The target was a UspA domain-containing protein with this sequence: MKILVAVDGSKFSLHAVKYAAKLVAGLQSGPHSITLICVHDDTGLNHAKSFVGKAAVADYLREVCEKELKPARKLLEAAGIRHDMVERTGHVAKEILDCAGKGKFDLVVLGSKGRGAIADLLIGSVAQRVLAAARQPVLLVK

The starting antibody Fv, numbered sequentially along each chain, was: VH: EVKLLESGPGLVAPSESLSITCTISGFSLTTKDVSWIRQPPGKGLEWLGVIEKNGKTNFNSLFKSRLSITRDNSKSQVFLEMDSLQTDDTAMYYCAKILALVGFSYWGQGTSVTVSS VL: EIVMTQSPKFMSTSIGDRVNITCKATQNVNQYLTWYQQKPGQSPQALIFLISYRDTGVPARFTGSGSGTDFTLTINNVKSEDLADYFCLQQNSYPWTFGSGTKLEIK

Computed backbone of the complex, before any changes:
Amino acid sequence: MKILVAVDGSKFSLHAVKYAAKLVAGLQSGPHSITLICVHDDTGLNHAKSFVGKAAVADYLREVCEKELKPARKLLEAAGIRHDMVERTGHVAKEILDCAGKGKFDLVVLGSKGRGAIADLLIGSVAQRVLAAARQPVLLVK
Amino acid sequence: EVKLLESGPGLVAPSESLSITCTISGFSLTTKDVSWIRQPPGKGLEWLGVIEKNGKTNFNSLFKSRLSITRDNSKSQVFLEMDSLQTDDTAMYYCAKILALVGFSYWGQGTSVTVSS
Amino acid sequence: EIVMTQSPKFMSTSIGDRVNITCKATQNVNQYLTWYQQKPGQSPQALIFLISYRDTGVPARFTGSGSGTDFTLTINNVKSEDLADYFCLQQNSYPWTFGSGTKLEIK
């Protein structure tokens, strides 16, 4: 079973990783894996590229993703779960959906909210967009 | 995990030399620049110099005649040497990783150096 | 050497207030102006880079503005966790120089 889990450094995304790990641990033996995906929209940094160059912006976003992925990676390592990581730039929901389709994932797992969550909103905008367009089963974790 | 850790002598007598070691993990010295910064007690930050990923150095001109920055890539260590210390060299000394976009992206915890007889 | 003059040196404010901290350079530093926050007992951390871009995880109540030689860090709706020293840094030219710092206290 191939599971794609979206990570953005929020407690919601870490809860999603914990649940995906618990799910995999409960499955019968076989080739199961978790892929962590971290997506950053770099359009807010397009102007910055003219001052420091594309490579400097890419270095920054890679470092941001490494920071956000670290708690999730440590959790999966401690659980002994086969995993890898994917970094993307672009529209967040679109990149998650593209990765899920092209990687032929069986399940997409998300936190119900993300880093910039509005306190009263039940389901965040990325989660709503992925639910609306995904062809795979989508699991939202609160 | 990116970490930087400074290790120094703590107490140095006036006119003597300072040697501080920055031990890094989570990145390679051949891929990122490392800088030294100090902060005298109750005062602001002073940039001391940088060692670039290619091994070239740049120093603050105020300290250039008595500073040396070197590294050992195989041990993941950067070294700060400073000669002819005086009491106004008393400070917290930091090493920091550089990203071109944000400047100093990770800092060590610092090591306190007191120059006193 | 480009001298960075920061004001105020000290500021005492209340939760919910709006705070402005200024940084003035003796020469044009173009876009290469970064703000750092240093909480008590901690190392500095990046807050805003290239004058106005917030580092990841920095709350939207922090904003940066200015150009050339005059720069402002604004903290809207100050919170208790904002108790820190604040520093600007120019990296337009060597030697890289910090502002003298602003100590922000919360009443």

Nothing was measured experimentally; all structures and effects on binding were predicted by computation.

The first design put tyrosine in place of heavy-chain Lys32, glutamate in place of heavy-chain Ala100 and proline in place of heavy-chain Gly103. Predicted binding was essentially unchanged, and the starting design was retained. Tyrosine gave up a salt bridge to target Asp59 but removed a positive charge near target Arg62, effects that may have cancelled. Glutamate rested against target Ala56, while position 103 still made no lasting contact.

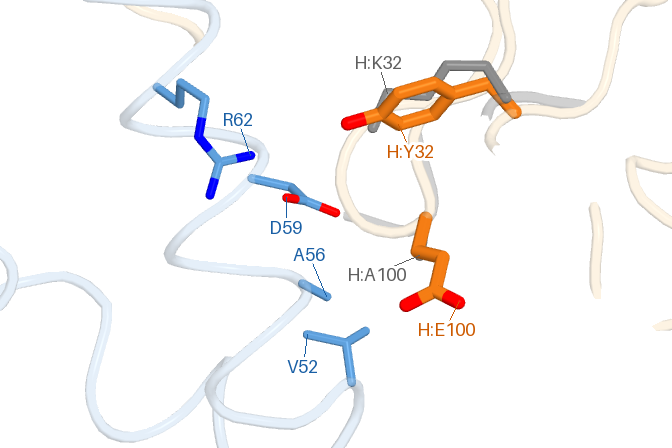
Tyrosine in place of heavy-chain Lys32 and glutamate in place of heavy-chain Ala100 near target Ala56, Asp59 and Arg62, with old side chains gray, new ones orange and target residues blue. Here and below, any dashes link polar atoms that lie close in one sampled model; the text counts only contacts that most of the models share.

Lysine and isoleucine in place of heavy-chain Leu101 and Val102, with phenylalanine and leucine in place of light-chain Leu50 and Tyr53, were predicted to weaken binding greatly. Leu101, in CDR-H3, had lain against target Val52 and Tyr60, a nonpolar patch probably ill suited to a charge; lysine only grazed Val52. Light-chain position 53 also lost its hold on target Ala48.

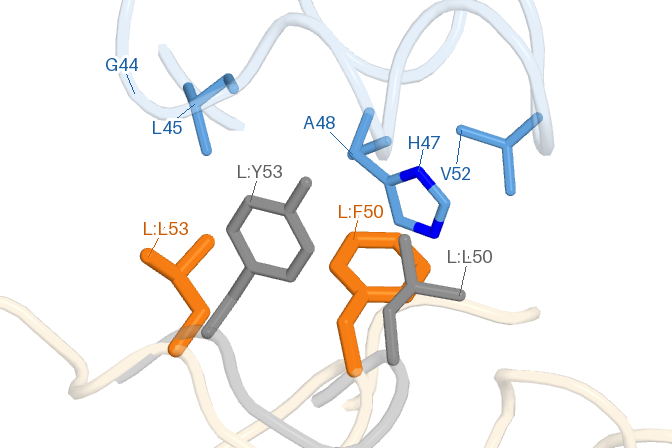
Leucine and phenylalanine in place of light-chain Tyr53 and Leu50, near target Leu45, Ala48 and Val52.

With histidine in place of heavy-chain Lys32 and isoleucine in place of both light-chain Tyr53 and Thr56, predicted binding improved. Histidine lay against target Asp59 and hydrogen-bonded to it. In CDR-L2, Ile56 kept the backbone hydrogen bond to target Tyr60 and extended its packing from target Val64 to His40 and Tyr60. These gains plausibly outweighed the loss of Tyr53's contacts with target Ala48. All three swaps were carried forward.

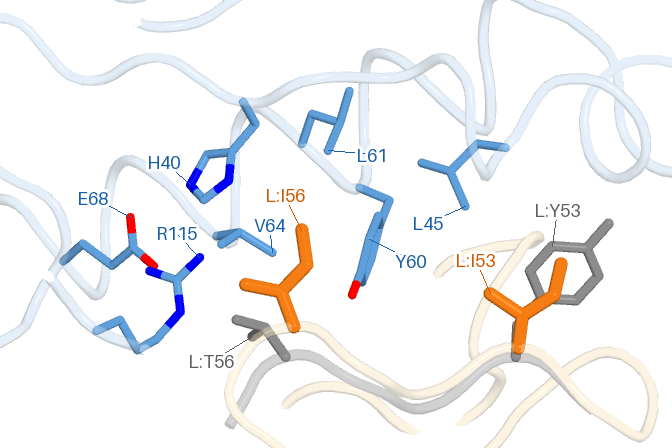
Isoleucine in place of light-chain Thr56 and Tyr53, near target His40, Leu45, Tyr60 and Val64.

A design with glutamate and tryptophan in place of heavy-chain Leu99 and Tyr106 ranked far lower than the best design so far. Where leucine had touched target Tyr60 and Glu63, glutamate brought a negative charge close to Glu63, suggesting repulsion. Tryptophan hydrogen-bonded to Glu63, but heavy-chain His32 and Ser105 lost their bonds to the target's acids.

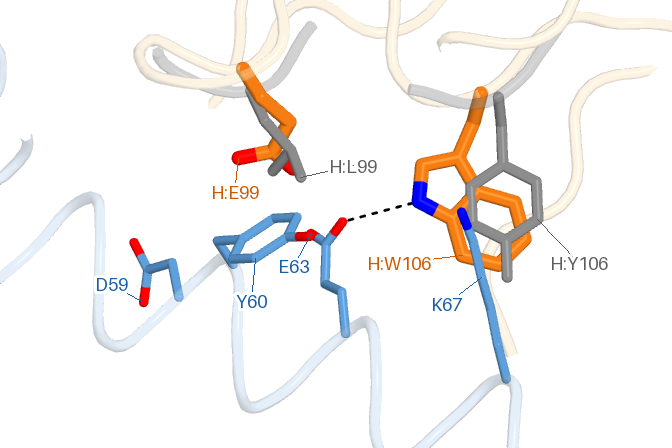
Tryptophan and glutamate in place of heavy-chain Tyr106 and Leu99, near target Tyr60, Glu63 and Lys67.

Isoleucine in place of heavy-chain Leu101 and serine in place of light-chain Phe49 were expected to reduce affinity sharply. Leu101 had contacted target Val52, Val57 and Tyr60, and the framework residue Phe49 had covered target Leu45 and Tyr60. The variant could not be placed reliably, so lost nonpolar packing was only a possible cause.

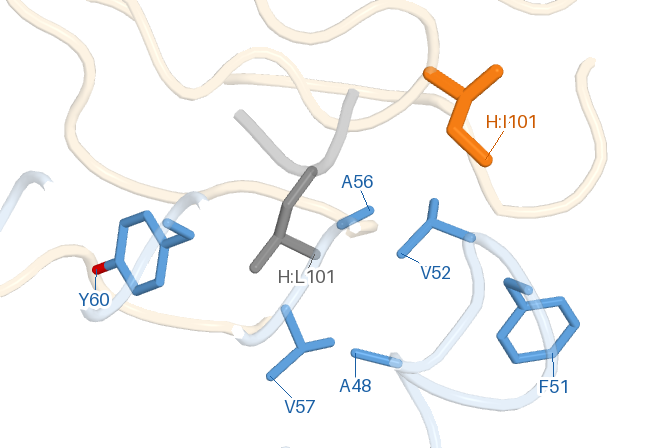
Isoleucine in place of heavy-chain Leu101, overlaid on the earlier design's pose near target Val52, Val57 and Tyr60.

Aspartate in place of both light-chain Gln31 and Tyr32, with threonine in place of light-chain Ile53, reduced predicted binding. Both CDR-L1 aspartates touched target Phe51, and Asp31 hydrogen-bonded to target His47. However, Tyr32's bond to the Phe51 backbone disappeared, and threonine scarcely reached target Leu45. Polar groups may have been poor partners for these hydrophobic residues.

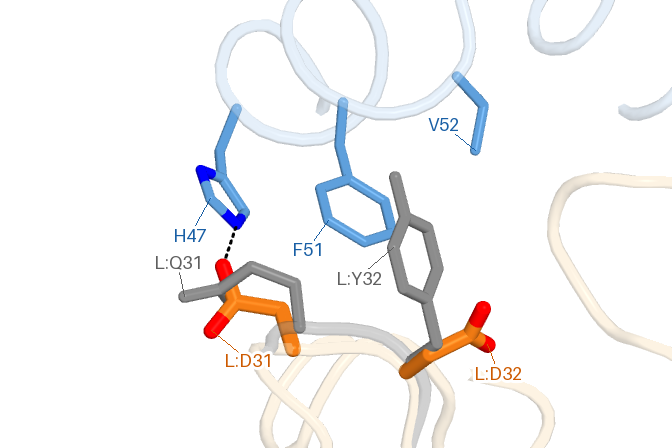
Aspartate in place of light-chain Gln31 and Tyr32, near target His47 and Phe51.

Asparagine in place of heavy-chain Leu99 and valine in place of light-chain Gln31 were predicted to strengthen binding. Asparagine preserved the packing against target Tyr60 and Glu63 and added a hydrogen bond to Glu63, as a neutral amide can beside an acid. Valine stayed against target Phe51, although light-chain Tyr32 lost its bond there. Heavy-chain Ser105 and Tyr106 gained hydrogen bonds to target Lys67 and Glu66, respectively. This became the best design so far.

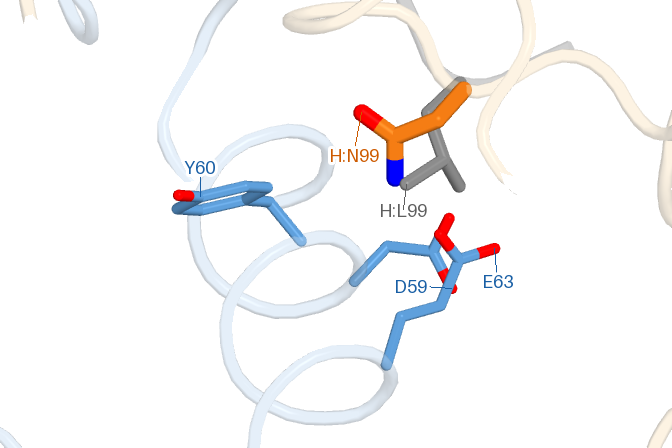
Asparagine in place of heavy-chain Leu99, near target Asp59, Tyr60 and Glu63.

The next design had valine and phenylalanine in place of heavy-chain Leu101 and Tyr106, and asparagine and valine in place of light-chain Asp55 and Ile56. It ranked lower. Asn55 preserved the hydrogen bond to target Tyr60, but Phe106 could not keep the one to target Glu66. Shorter reach may have mattered, since Val101 no longer packed against target Val52, nor Val56 against target His40 and Tyr60.

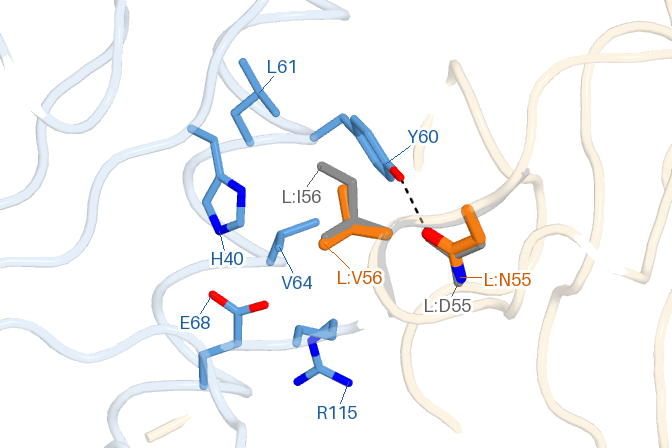
Valine and asparagine in place of light-chain Ile56 and Asp55, near target His40, Tyr60 and Val64.

Valine in place of heavy-chain Ala100, with aspartate and tyrosine in place of light-chain Tyr32 and Leu50, was expected to reduce affinity. Val100 settled against target Val52 and Ala56, and Tyr50 spread from target Ala48 onto Phe51 and Val52. Asp32 lost only a faint touch on Phe51, so the contacts did not readily explain the decline.

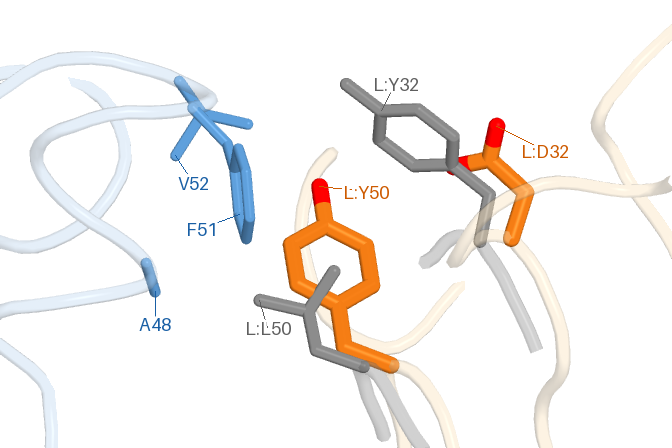
Tyrosine and aspartate in place of light-chain Leu50 and Tyr32, near target Ala48, Phe51 and Val52.

Leucine in place of heavy-chain Val102 came with threonine, leucine and alanine in place of light-chain Phe49, Ile53 and Ile56. Predicted binding was greatly reduced. Positions 102, 49 and 56 all withdrew from target Tyr60. New contacts, including Leu53 against that ring and a salt bridge from light-chain Asp55 to target Lys67, apparently could not compensate.

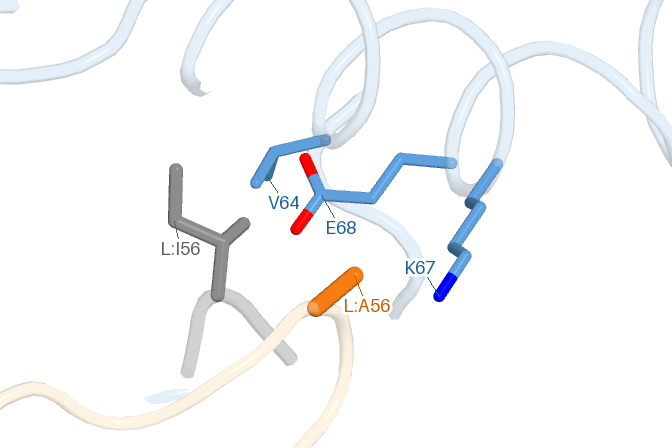
Alanine in place of light-chain Ile56 near target Val64, Lys67 and Glu68, with the old binder overlaid on the new pose.

Proline and phenylalanine in place of heavy-chain Ala100 and Leu101, with leucine in place of light-chain Phe49, left predicted binding about the same. Proline fitted against target Val52 and Ala56, and Phe101 reached target Ala48 and Leu45, the latter no longer covered by position 49. Heavy-chain Asn99 traded its contacts with target Tyr60 and Glu63 for hydrogen bonds to Asp59 and the Ala56 backbone. Gains and losses seemed to balance, and the design was not adopted.

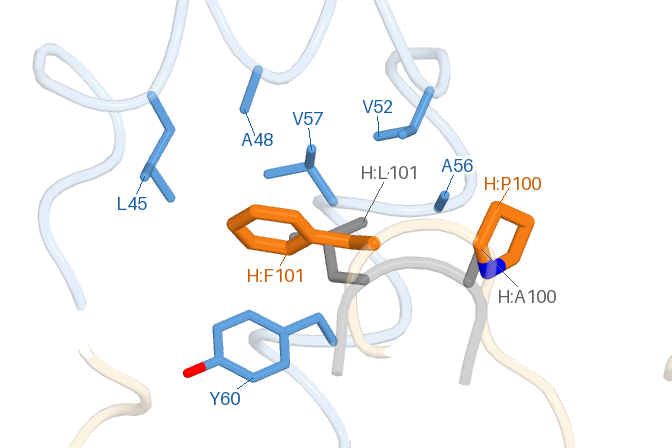
Phenylalanine and proline in place of heavy-chain Leu101 and Ala100, near target Leu45, Val52, Ala56 and Tyr60.

With glycine and threonine in place of heavy-chain Leu101 and Tyr106, and tyrosine in place of light-chain Ile53, the design ranked far lower. Glycine largely vacated the patch formed by target Val52, Ala56, Val57 and Tyr60, while threonine lost contact with target Glu63, Glu66 and Lys67. Tyr53's packing against target Leu45 and Ala48 was probably too little in return.

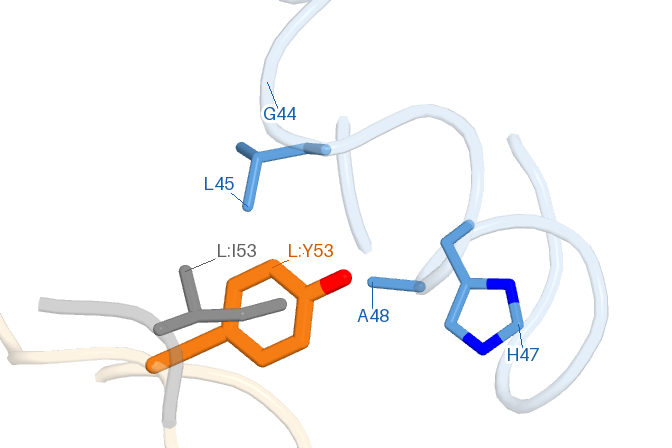
Tyrosine in place of light-chain Ile53, near target Leu45 and Ala48.

Phenylalanine and valine in place of heavy-chain Asn99 and Ser105, with proline in place of light-chain Ile56, were predicted to weaken binding severely. No dependable model of the complex emerged. Chemically, though, neither new heavy-chain side chain could maintain the hydrogen bonds to target Glu63, and proline may have disturbed the backbone bond to target Tyr60.

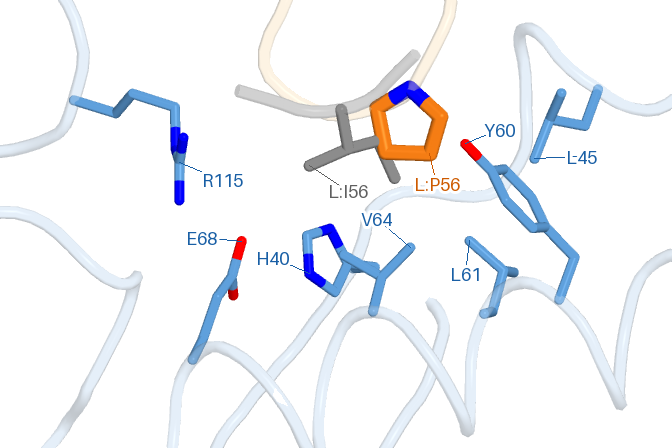
Proline in place of light-chain Ile56, with target His40, Tyr60 and Val64.

Tyrosine, proline and phenylalanine in place of heavy-chain Asn58, Ala100 and Tyr106, with leucine in place of light-chain Phe49, were expected to enhance affinity. Proline pressed against target Val52 and Ala56, which alanine had only brushed. Phe106 replaced a hydrogen bond to target Glu66 with packing, Leu49 retained contact with target Tyr60, and position 58 remained without a stable contact. Heavy-chain Asn99 added bonds to target Asp59 and the Ala56 backbone, this time keeping Glu63, and heavy-chain Lys97 gained a salt bridge to Asp59. No single swap could be credited, and all four were carried forward.

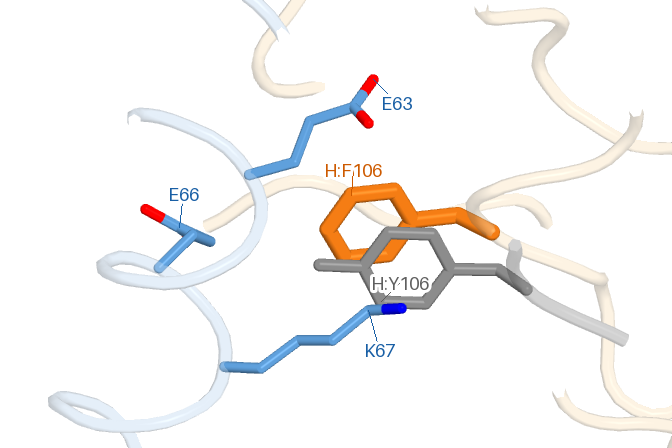
Phenylalanine in place of heavy-chain Tyr106, near target Glu63, Glu66 and Lys67.

A design with valine and proline in place of heavy-chain Leu101 and Ser105, and glycine in place of light-chain Leu50, ranked far below the best design so far. Its position on the target was uncertain. The swaps removed the hydroxyl that had bonded to target Glu63 and trimmed side chains that had covered target Ala48, Val52 and Tyr60, either of which could have contributed.

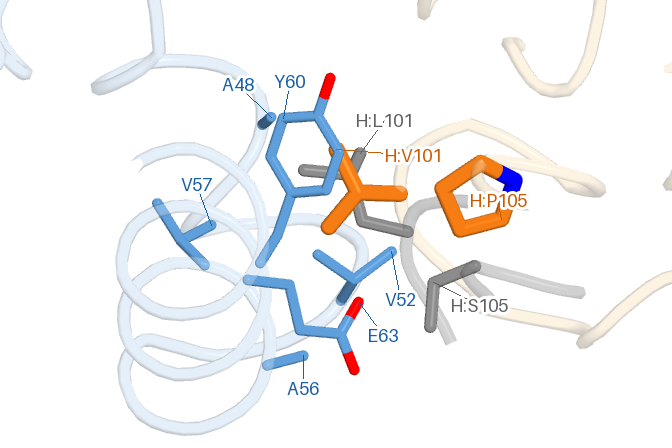
Valine and proline in place of heavy-chain Leu101 and Ser105, with target Val52, Tyr60 and Glu63.

Isoleucine in place of both heavy-chain Asn99 and light-chain Tyr32, with methionine in place of light-chain Ile56, greatly reduced predicted binding. Ile99 lay against target Asp59 and Glu63 without asparagine's hydrogen bonds, probably a costly exchange. Ile32 lost target Phe51, and methionine reached target Arg115 but stopped packing against His40 and Tyr60.

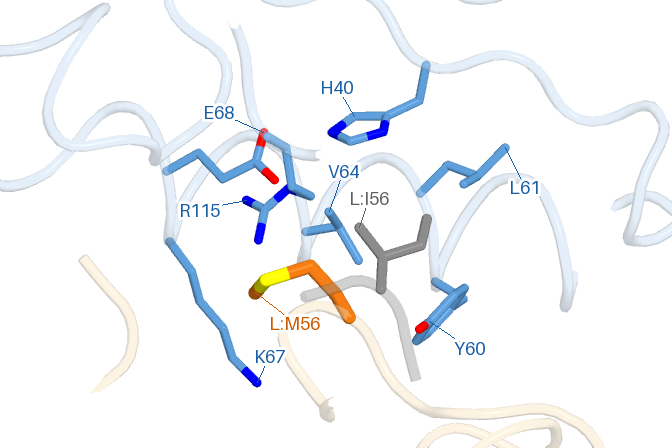
Methionine in place of light-chain Ile56, near target His40, Tyr60, Val64 and Arg115.

Arginine in place of heavy-chain Leu101, with asparagine, leucine and valine in place of light-chain Tyr32, Arg54 and Ile56, was predicted to weaken binding sharply. The antibody shifted on the target. Arg101 bonded to the backbone of target Phe51, which Asn32 no longer held, while position 54 remained peripheral. Arg101 and Val56 both lost target Tyr60, and heavy-chain His32 lost target Asp59, suggesting broad disruption.

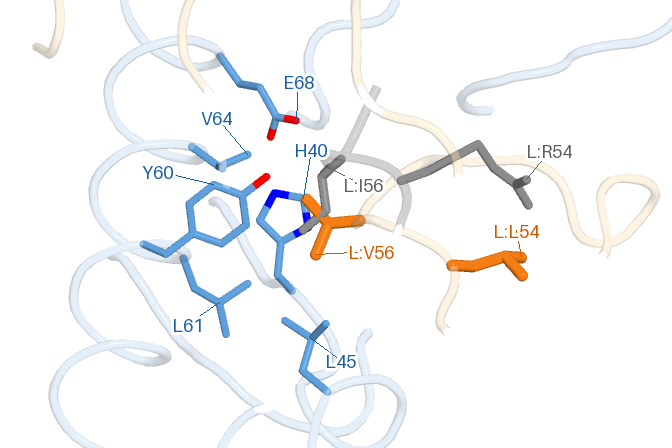
Valine and leucine in place of light-chain Ile56 and Arg54, near target His40, Leu45, Tyr60 and Val64.

The best design overall combined heavy-chain His32, Tyr58, Asn99, Pro100 and Phe106 with light-chain Val31, Leu49, Ile53 and Ile56. It ranked far higher than the start and had a confidently modelled interface. Its sequence was: VH: EVKLLESGPGLVAPSESLSITCTISGFSLTTHDVSWIRQPPGKGLEWLGVIEKNGKTYFNSLFKSRLSITRDNSKSQVFLEMDSLQTDDTAMYYCAKINPLVGFSFWGQGTSVTVSS VL: EIVMTQSPKFMSTSIGDRVNITCKATQNVNVYLTWYQQKPGQSPQALILLISIRDIGVPARFTGSGSGTDFTLTINNVKSEDLADYFCLQQNSYPWTFGSGTKLEIK

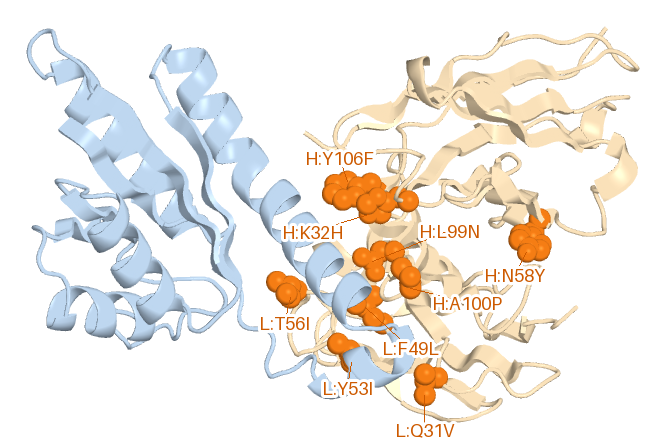
The whole final complex, with the target pale blue, the binder pale orange and side chains that differ from the start as orange spheres.

Because swaps always came in groups, preferences at single positions remained inferences. The predictions favored a nonpolar surround for target Tyr60 and Val52, supplied by heavy-chain Pro100, Leu101 and Val102 and light-chain Leu49, Leu50 and Ile56, with light-chain Asp55 hydrogen-bonding to Tyr60. Phenylalanine appeared tolerable at heavy-chain 101 and light-chain 49. At the edges, they favored aromatic rings: light-chain Tyr32 against target Phe51, and heavy-chain Phe106 along target Glu63, Glu66 and Lys67. Opposite target Asp59 and Glu63, they favored hydrogen-bond donors, namely heavy-chain His32, Asn99 and Ser105, backed by the positive charge of Lys97.

The predictions argued against acidic or hydrophobic residues at heavy-chain 99; charged, tiny or beta-branched residues at heavy-chain 101; small polar residues at light-chain 49; and giving up heavy-chain Ser105, light-chain Tyr32 or light-chain Ile56.